# Fitting a minibinder to a Clostridium Spo0A homolog

How do you cover hydrophobic side chains without stranding the charged groups among them? That is the problem posed by this site on the Stage 0 sporulation protein A homolog from Clostridium, where a helix, neighboring strands and loops form a chemically mixed surface. Every structure, gain, loss and tie described here is computed rather than measured.

Target sequence: MKKKILVVDDSSYMRMFLTKIIKKTDKYLVFDAPEKDYAIDVFNTVKPDIVTLDLDISENRWGGMEVLTEMIKINPETVVIIITASGDESIKEECMKLGAKNYIKKPVDTGVLLKTIEQYL

Starting binder, 71 residues: SEEQEEVVAELVAEGKKEGVSDSTIALRTYVVLNKMDPDAPQLKELEKKFANDPKAQKLKARHLEHIKANQ

Folding the sequences together gives this model.
Amino acid sequence: MKKKILVVDDSSYMRMFLTKIIKKTDKYLVFDAPEKDYAIDVFNTVKPDIVTLDLDISENRWGGMEVLTEMIKINPETVVIIITASGDESIKEECMKLGAKNYIKKPVDTGVLLKTIEQYL
Amino acid sequence: SEEQEEVVAELVAEGKKEGVSDSTIALRTYVVLNKMDPDAPQLKELEKKFANDPKAQKLKARHLEHIKANQ
Repeated sequence: MKKKILVVDDSSYMRMFLTKIIKKTDKYLVFDAPEKDYAIDVFNTVKPDIVTLDLDISENRWGGMEVLTEMIKINPETVVIIITASGDESIKEECMKLGAKNYIKKPVDTGVLLKTIEQYL
Repeated sequence: SEEQEEVVAELVAEGKKEGVSDSTIALRTYVVLNKMDPDAPQLKELEKKFANDPKAQKLKARHLEHIKANQ
């Protein structure tokens, strides 16, 4: 069975862009979610091998951090790759402390994304 | 297809090992298989297995609604 990837981002453009890049490899089954509640539902239903997560996915500025924390609480082995426009080093350090495995700053380089995904599979 | 049958068998085996209900196994398998092929013949049989589970029916509806919204 193909490995499963969940893309979490509130931008429909960004979800489509990331999905297209990942689907083009023909190696992965891709799911997506626009917000916290659905992201957690898909996470529990599908049990994705990797999650790509934008930090700015809710009305509050820490919505992505809440999703990260909840997913790691459900499964501490979860591979979460942060993909966000927020580039400040203290935010990156906090995400890694919470259990994120990697951090990619937008704009997303296709090669970097795919290499990062393969690193954890 | 042969690939789809293998996916169903693998997800069923995983859920049984985990100890979750047959209804939960059927829902999880439905969601993954529907993403692979929304015309897969096994989907109707899987749906019957969680038809009387209100939580599973709600989750199915959320997934289908999301897919429709992303068209």

Each step alters the parent sequence, meaning the best design so far. Substitutions are always in the binder.

## The strands and the loop beside the target helix

True or false: would K35L favor binding? False; it is predicted to disfavor it. In binder helix 2, K35 lies against the target's L29 and F31, while leucine keeps only F31. Contacts also shift elsewhere, so the shorter reach may be just part of the cause. K35 stays.

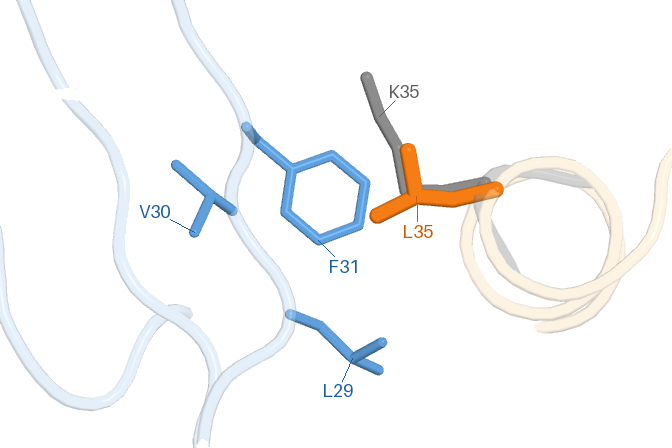
K35L beside target L29, V30 and F31, with the old side chain gray, the new one orange and target residues blue. The close-ups each come from a single predicted structure, whose polar contacts are dashed; some don't hold up in repeat predictions, and the text doesn't count them.

Is the design a worse binder after E18T? Yes, it is predicted to bind worse. E18, in binder helix 1, forms a salt bridge with the target's K47. Short, uncharged threonine finds no lasting partner, which probably explains the loss. E18 stays.

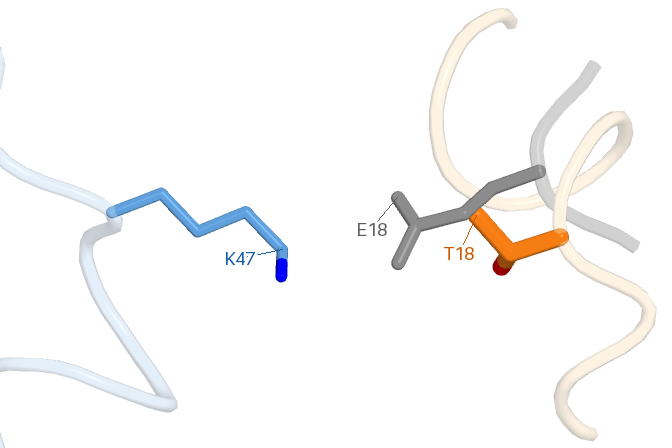
E18T near target K47.

Do E10D and R28E together do anything to binding? Yes, they greatly weaken it in the prediction. Binder E10 rests on target M1, and binder R28 on target T45, close to the like-charged K47. Reversing that charge looks sensible, but the variant has no reliable docked structure, and neither substitution can be blamed alone. Both are dropped.

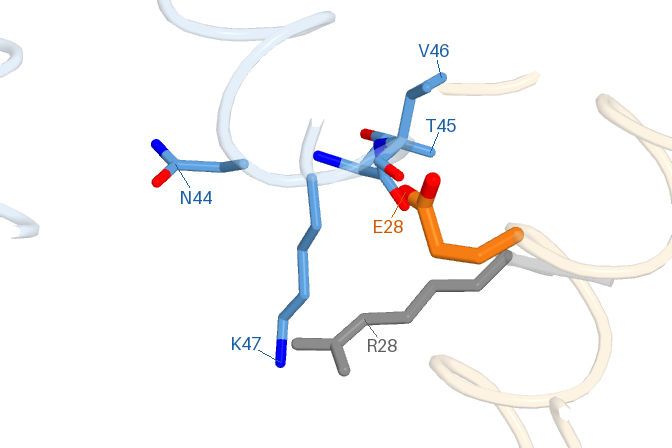
R28E overlaid on the parent's pose, near target N44, T45, V46 and K47.

## The target helix and its flanks

Is M36L with R62L better, worse or a tie? Much worse, by prediction. Binder position 36 still touches target L29. In binder helix 4, leucine 62 keeps arginine's contact with target Y38 but cannot form its salt bridge to target D41. That loss may contribute, though M36L could too. The parent stands.

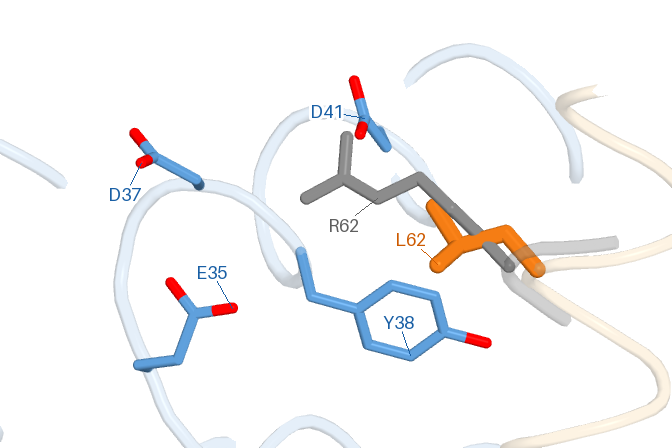
R62L beside target E35, D37, Y38 and D41.

If the parent acquires E18D and R62K, which way does binding move? Probably nowhere; the prediction stays flat. Both preserve charge, and their salt bridges to target K47 and D41 survive, suggesting some tolerance in side-chain shape. Binder N70 switches its hydrogen bond from target D32 to R15. Neither substitution is kept.

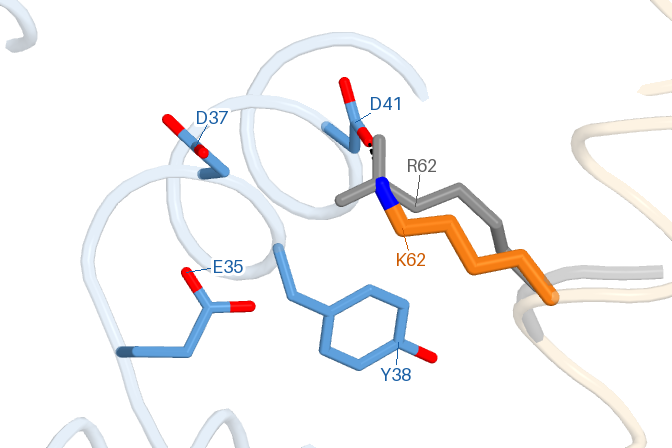
R62K beside target E35, D37, Y38 and D41.

What do H63F and N70E do to the interaction? They are predicted to tighten it. Binder H63 hydrogen-bonds to target Y38 and contacts V42 and T45, whereas phenylalanine only grazes Y38. Binder position 70 trades a hydrogen bond to target D32 for a salt bridge with R15, despite D32's nearby negative charge.

Helix 2 of the binder also gains contacts: L27 and R28 with target T45, and V31 with target F31. The gain may reflect this resettling, and it comes even though binder R62 loses its bridge to D41. Both substitutions enter the parent.

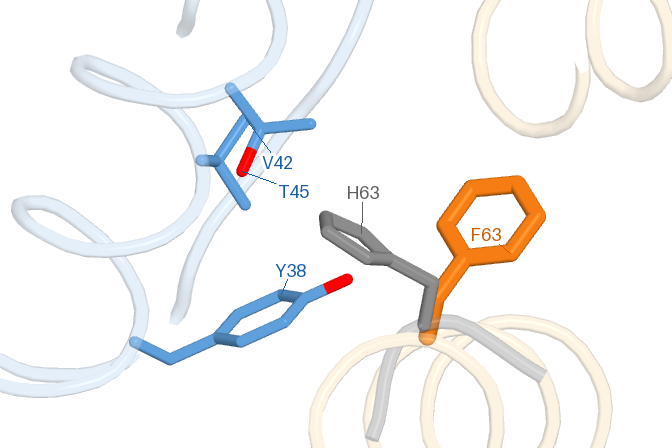
H63F beside target Y38, V42 and T45.

True or false: would E3D with E70D favor binding? False; the pair is predicted to disfavor it. Binder position 3 has no stable target contact either way, and aspartate 70 still pairs with target R15. The recently gained helix 2 contacts disappear, however, perhaps because the shorter acid shifts the binder. Both are dropped.

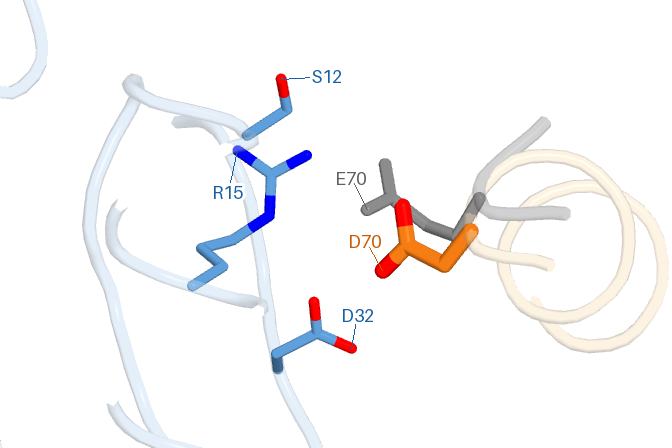
E70D near target S12, R15 and D32.

Is the design a worse binder after T29V, K35Q, A51K and F63L? Yes, it is predicted to bind far worse. In the parent, binder T29 and A51 have no lasting target contacts, K35 touches target F31, and F63 grazes target Y38. The variant yields no dependable complex, so the cause is unresolved. None is kept.

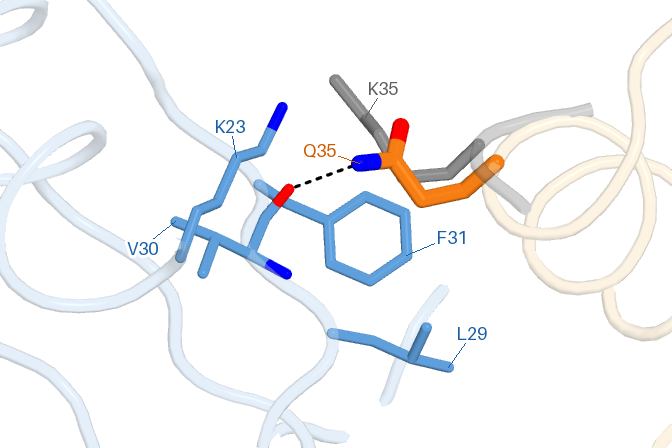
K35Q near target K23, L29, V30 and F31.

Does L59F do anything to binding? Yes, it is predicted to strengthen it. L59, in binder helix 4, contacts target Y38 and T45, and phenylalanine extends this to D41 and V42. The broad ring probably covers the face of the target helix more fully. F59 joins the parent.

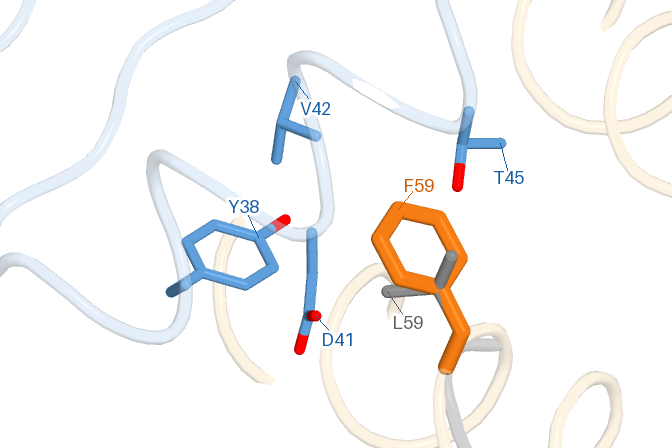
L59F against target Y38, D41, V42 and T45.

## Binder helices 2 and 4

Is T29V alone better, worse or a tie? Worse, by prediction. Neither residue at this helix 2 position in the binder holds a contact with the target, so the interface contacts do not explain the result. T29 stays.

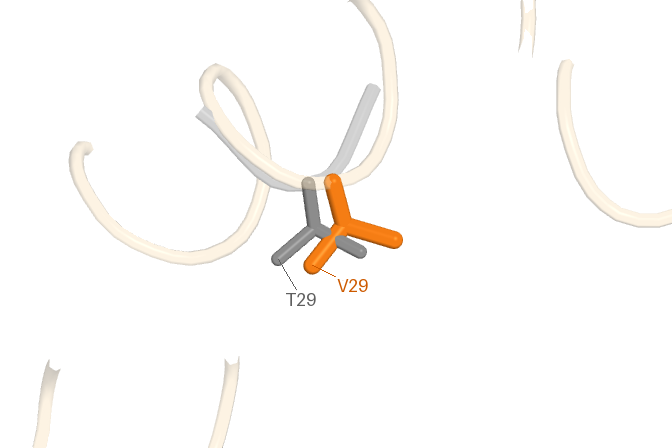
T29V, with no target residue close enough to be drawn.

If the parent acquires E18R, L27K, H66Q and E70Q, which way does binding move? Sharply downward, the prediction says. No trustworthy complex emerges. In the parent, binder E18 and E70 pair with target K47 and R15, L27 touches target T45, and H66 hydrogen-bonds to target D32. Losing both acids and placing arginine near K47 could plausibly hurt, but no cause is isolated. All are dropped.

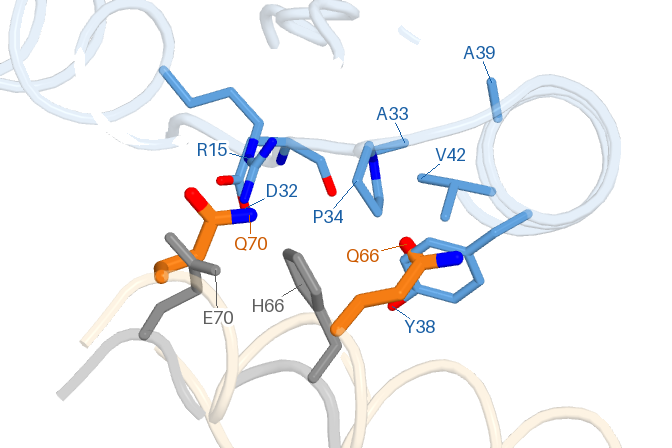
H66Q and E70Q overlaid on the parent's pose, near target R15, D32, P34 and Y38.

What do F59W and E70N do to the interaction? They are predicted to loosen it. Tryptophan covers the same target residues as phenylalanine and adds a hydrogen bond to T45. Asparagine replaces the salt bridge with hydrogen bonds to target R15 and D32. Meanwhile binder L27 and R28 lose their hold around target T45, possibly displaced by the bulkier ring. Neither substitution is kept.

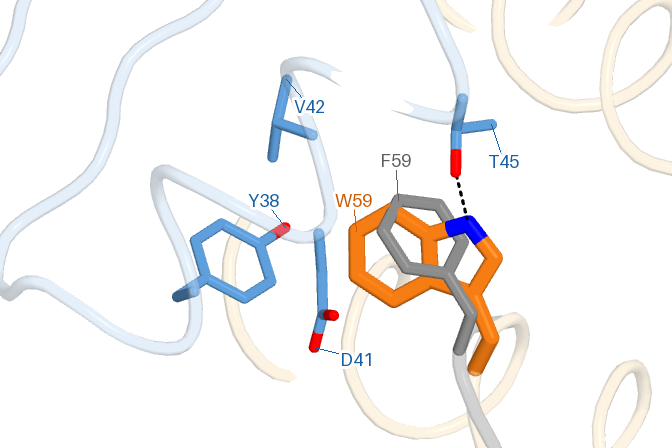
F59W against target Y38, D41, V42 and T45.

True or false: would F63A favor binding? False; it is predicted to disfavor it strongly. In the current parent, binder F63 rests against target F31, while alanine merely brushes Y38. Binder H66 also loses its bond to the backbone of target D32, and binder E70 swaps target R15 for K23. The ring probably helps hold helix 4 in place, and it stays.

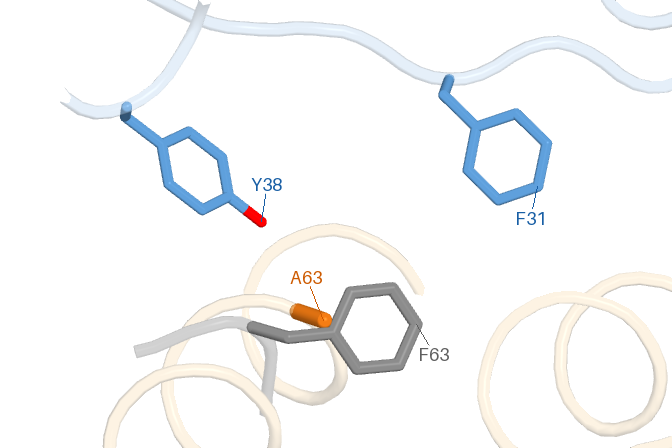
F63A near target F31 and Y38.

## The strand edge around target V30 and D32

Is the design a worse binder after K35Q alone? No, it is predicted to bind about the same. Binder K35 touches target F31 near the like-charged K23. Glutamine removes that charge, adds contact with target L29 and hydrogen-bonds to the backbone of V30. Binder R62, however, loses a salt bridge to target E35, which may offset these gains. The parent is unchanged.

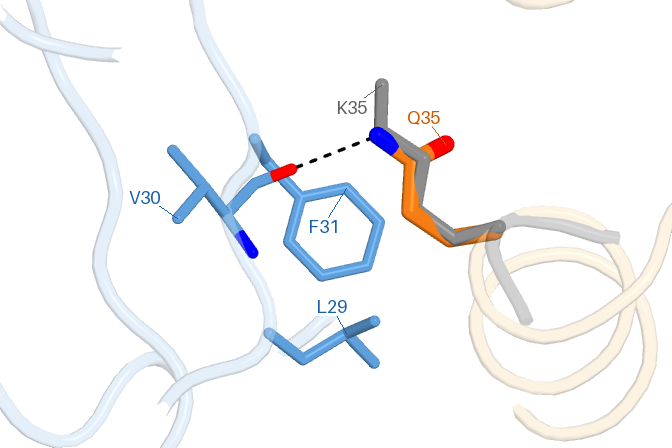
K35Q beside target L29, V30 and F31.

Do V7T, V8A, K35Q and E70N together do anything to binding? Yes, they are predicted to strengthen it. In binder helix 1, threonine 7 retains valine's contact with target M1, and position 8 remains without a steady partner. Glutamine 35 again engages target L29, V30 and F31. Asparagine 70 gives up the bridge to target R15 and hydrogen-bonds to D32, removing a possible repulsion. K35Q alone was neutral, so the gain appears to need at least one of the others. All four enter the parent.

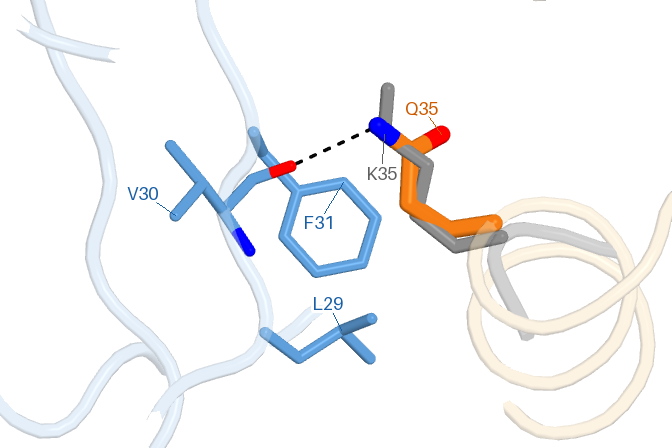
K35Q, as part of the combined variant, beside target L29, V30 and F31.

Is H66S better, worse or a tie? Much worse, by prediction. Binder H66 hydrogen-bonds to both the side chain and backbone of target D32, and nestles against D32, P34 and Y38. Serine keeps the side-chain bond and the Y38 contact but loses the rest, and binder Q35 slips off target L29. A small polar group apparently cannot replace the ring. H66 stays.

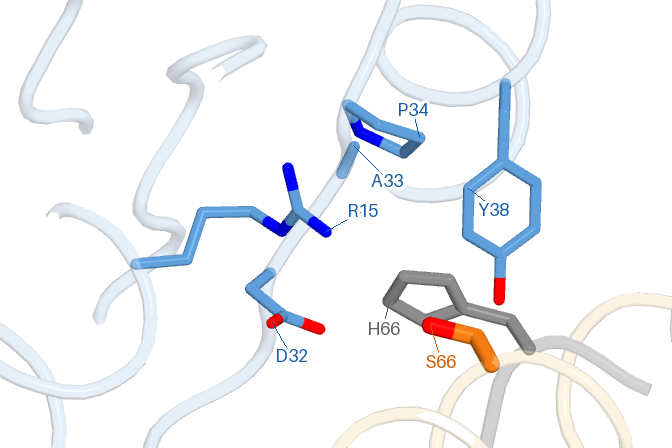
H66S near target R15, D32, A33, P34 and Y38.

If the parent acquires Q35F and H66V, which way does binding move? Steeply downward in the prediction, with no credible bound arrangement. Neither new side chain can supply the parent's hydrogen bonds to target V30 and D32. This fits the result for H66S, though Q35F may share the blame. Both are dropped.

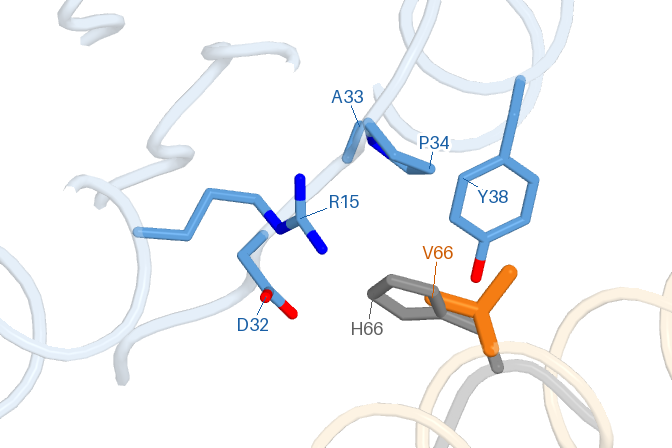
H66V with target R15, D32, A33, P34 and Y38.

## What this target wants

The best design carries V7T, V8A, K35Q, L59F and H63F, with position 70 back at asparagine. It is predicted to bind far better than the start, with a well-defined modelled interface.

Final sequence: SEEQEETAAELVAEGKKEGVSDSTIALRTYVVLNQMDPDAPQLKELEKKFANDPKAQKFKARFLEHIKANQ

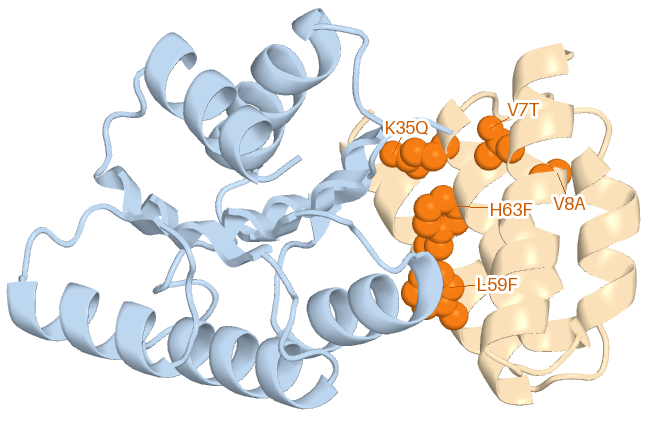
The final complex, with the target pale blue, the binder pale orange and side chains that differ from the start as orange spheres.

The predictions favor an interface carried by rings on binder helix 4: phenylalanine 59 across the target helix, phenylalanine 63 against target F31, and histidine 66 bonded to target D32 beside P34 and Y38. Single substitutions support each of these.

Around that core, they favor an acid at binder position 18 facing target K47, and probably a base at 62. Binder L27 and R28 hold the region around target T45, while T7, E10 and L11 cover target M1. A long polar side chain suits binder position 35, and either asparagine or glutamate can serve at 70, depending on the other substitutions.

The predictions argue against small side chains at binder positions 63 and 66, removing the charge at 18, and leucine at 35. They also favor keeping binder T29, although it has no steady target contact. Be wary of tryptophan at 59 and glutamate at 28, though each was tried only in combination.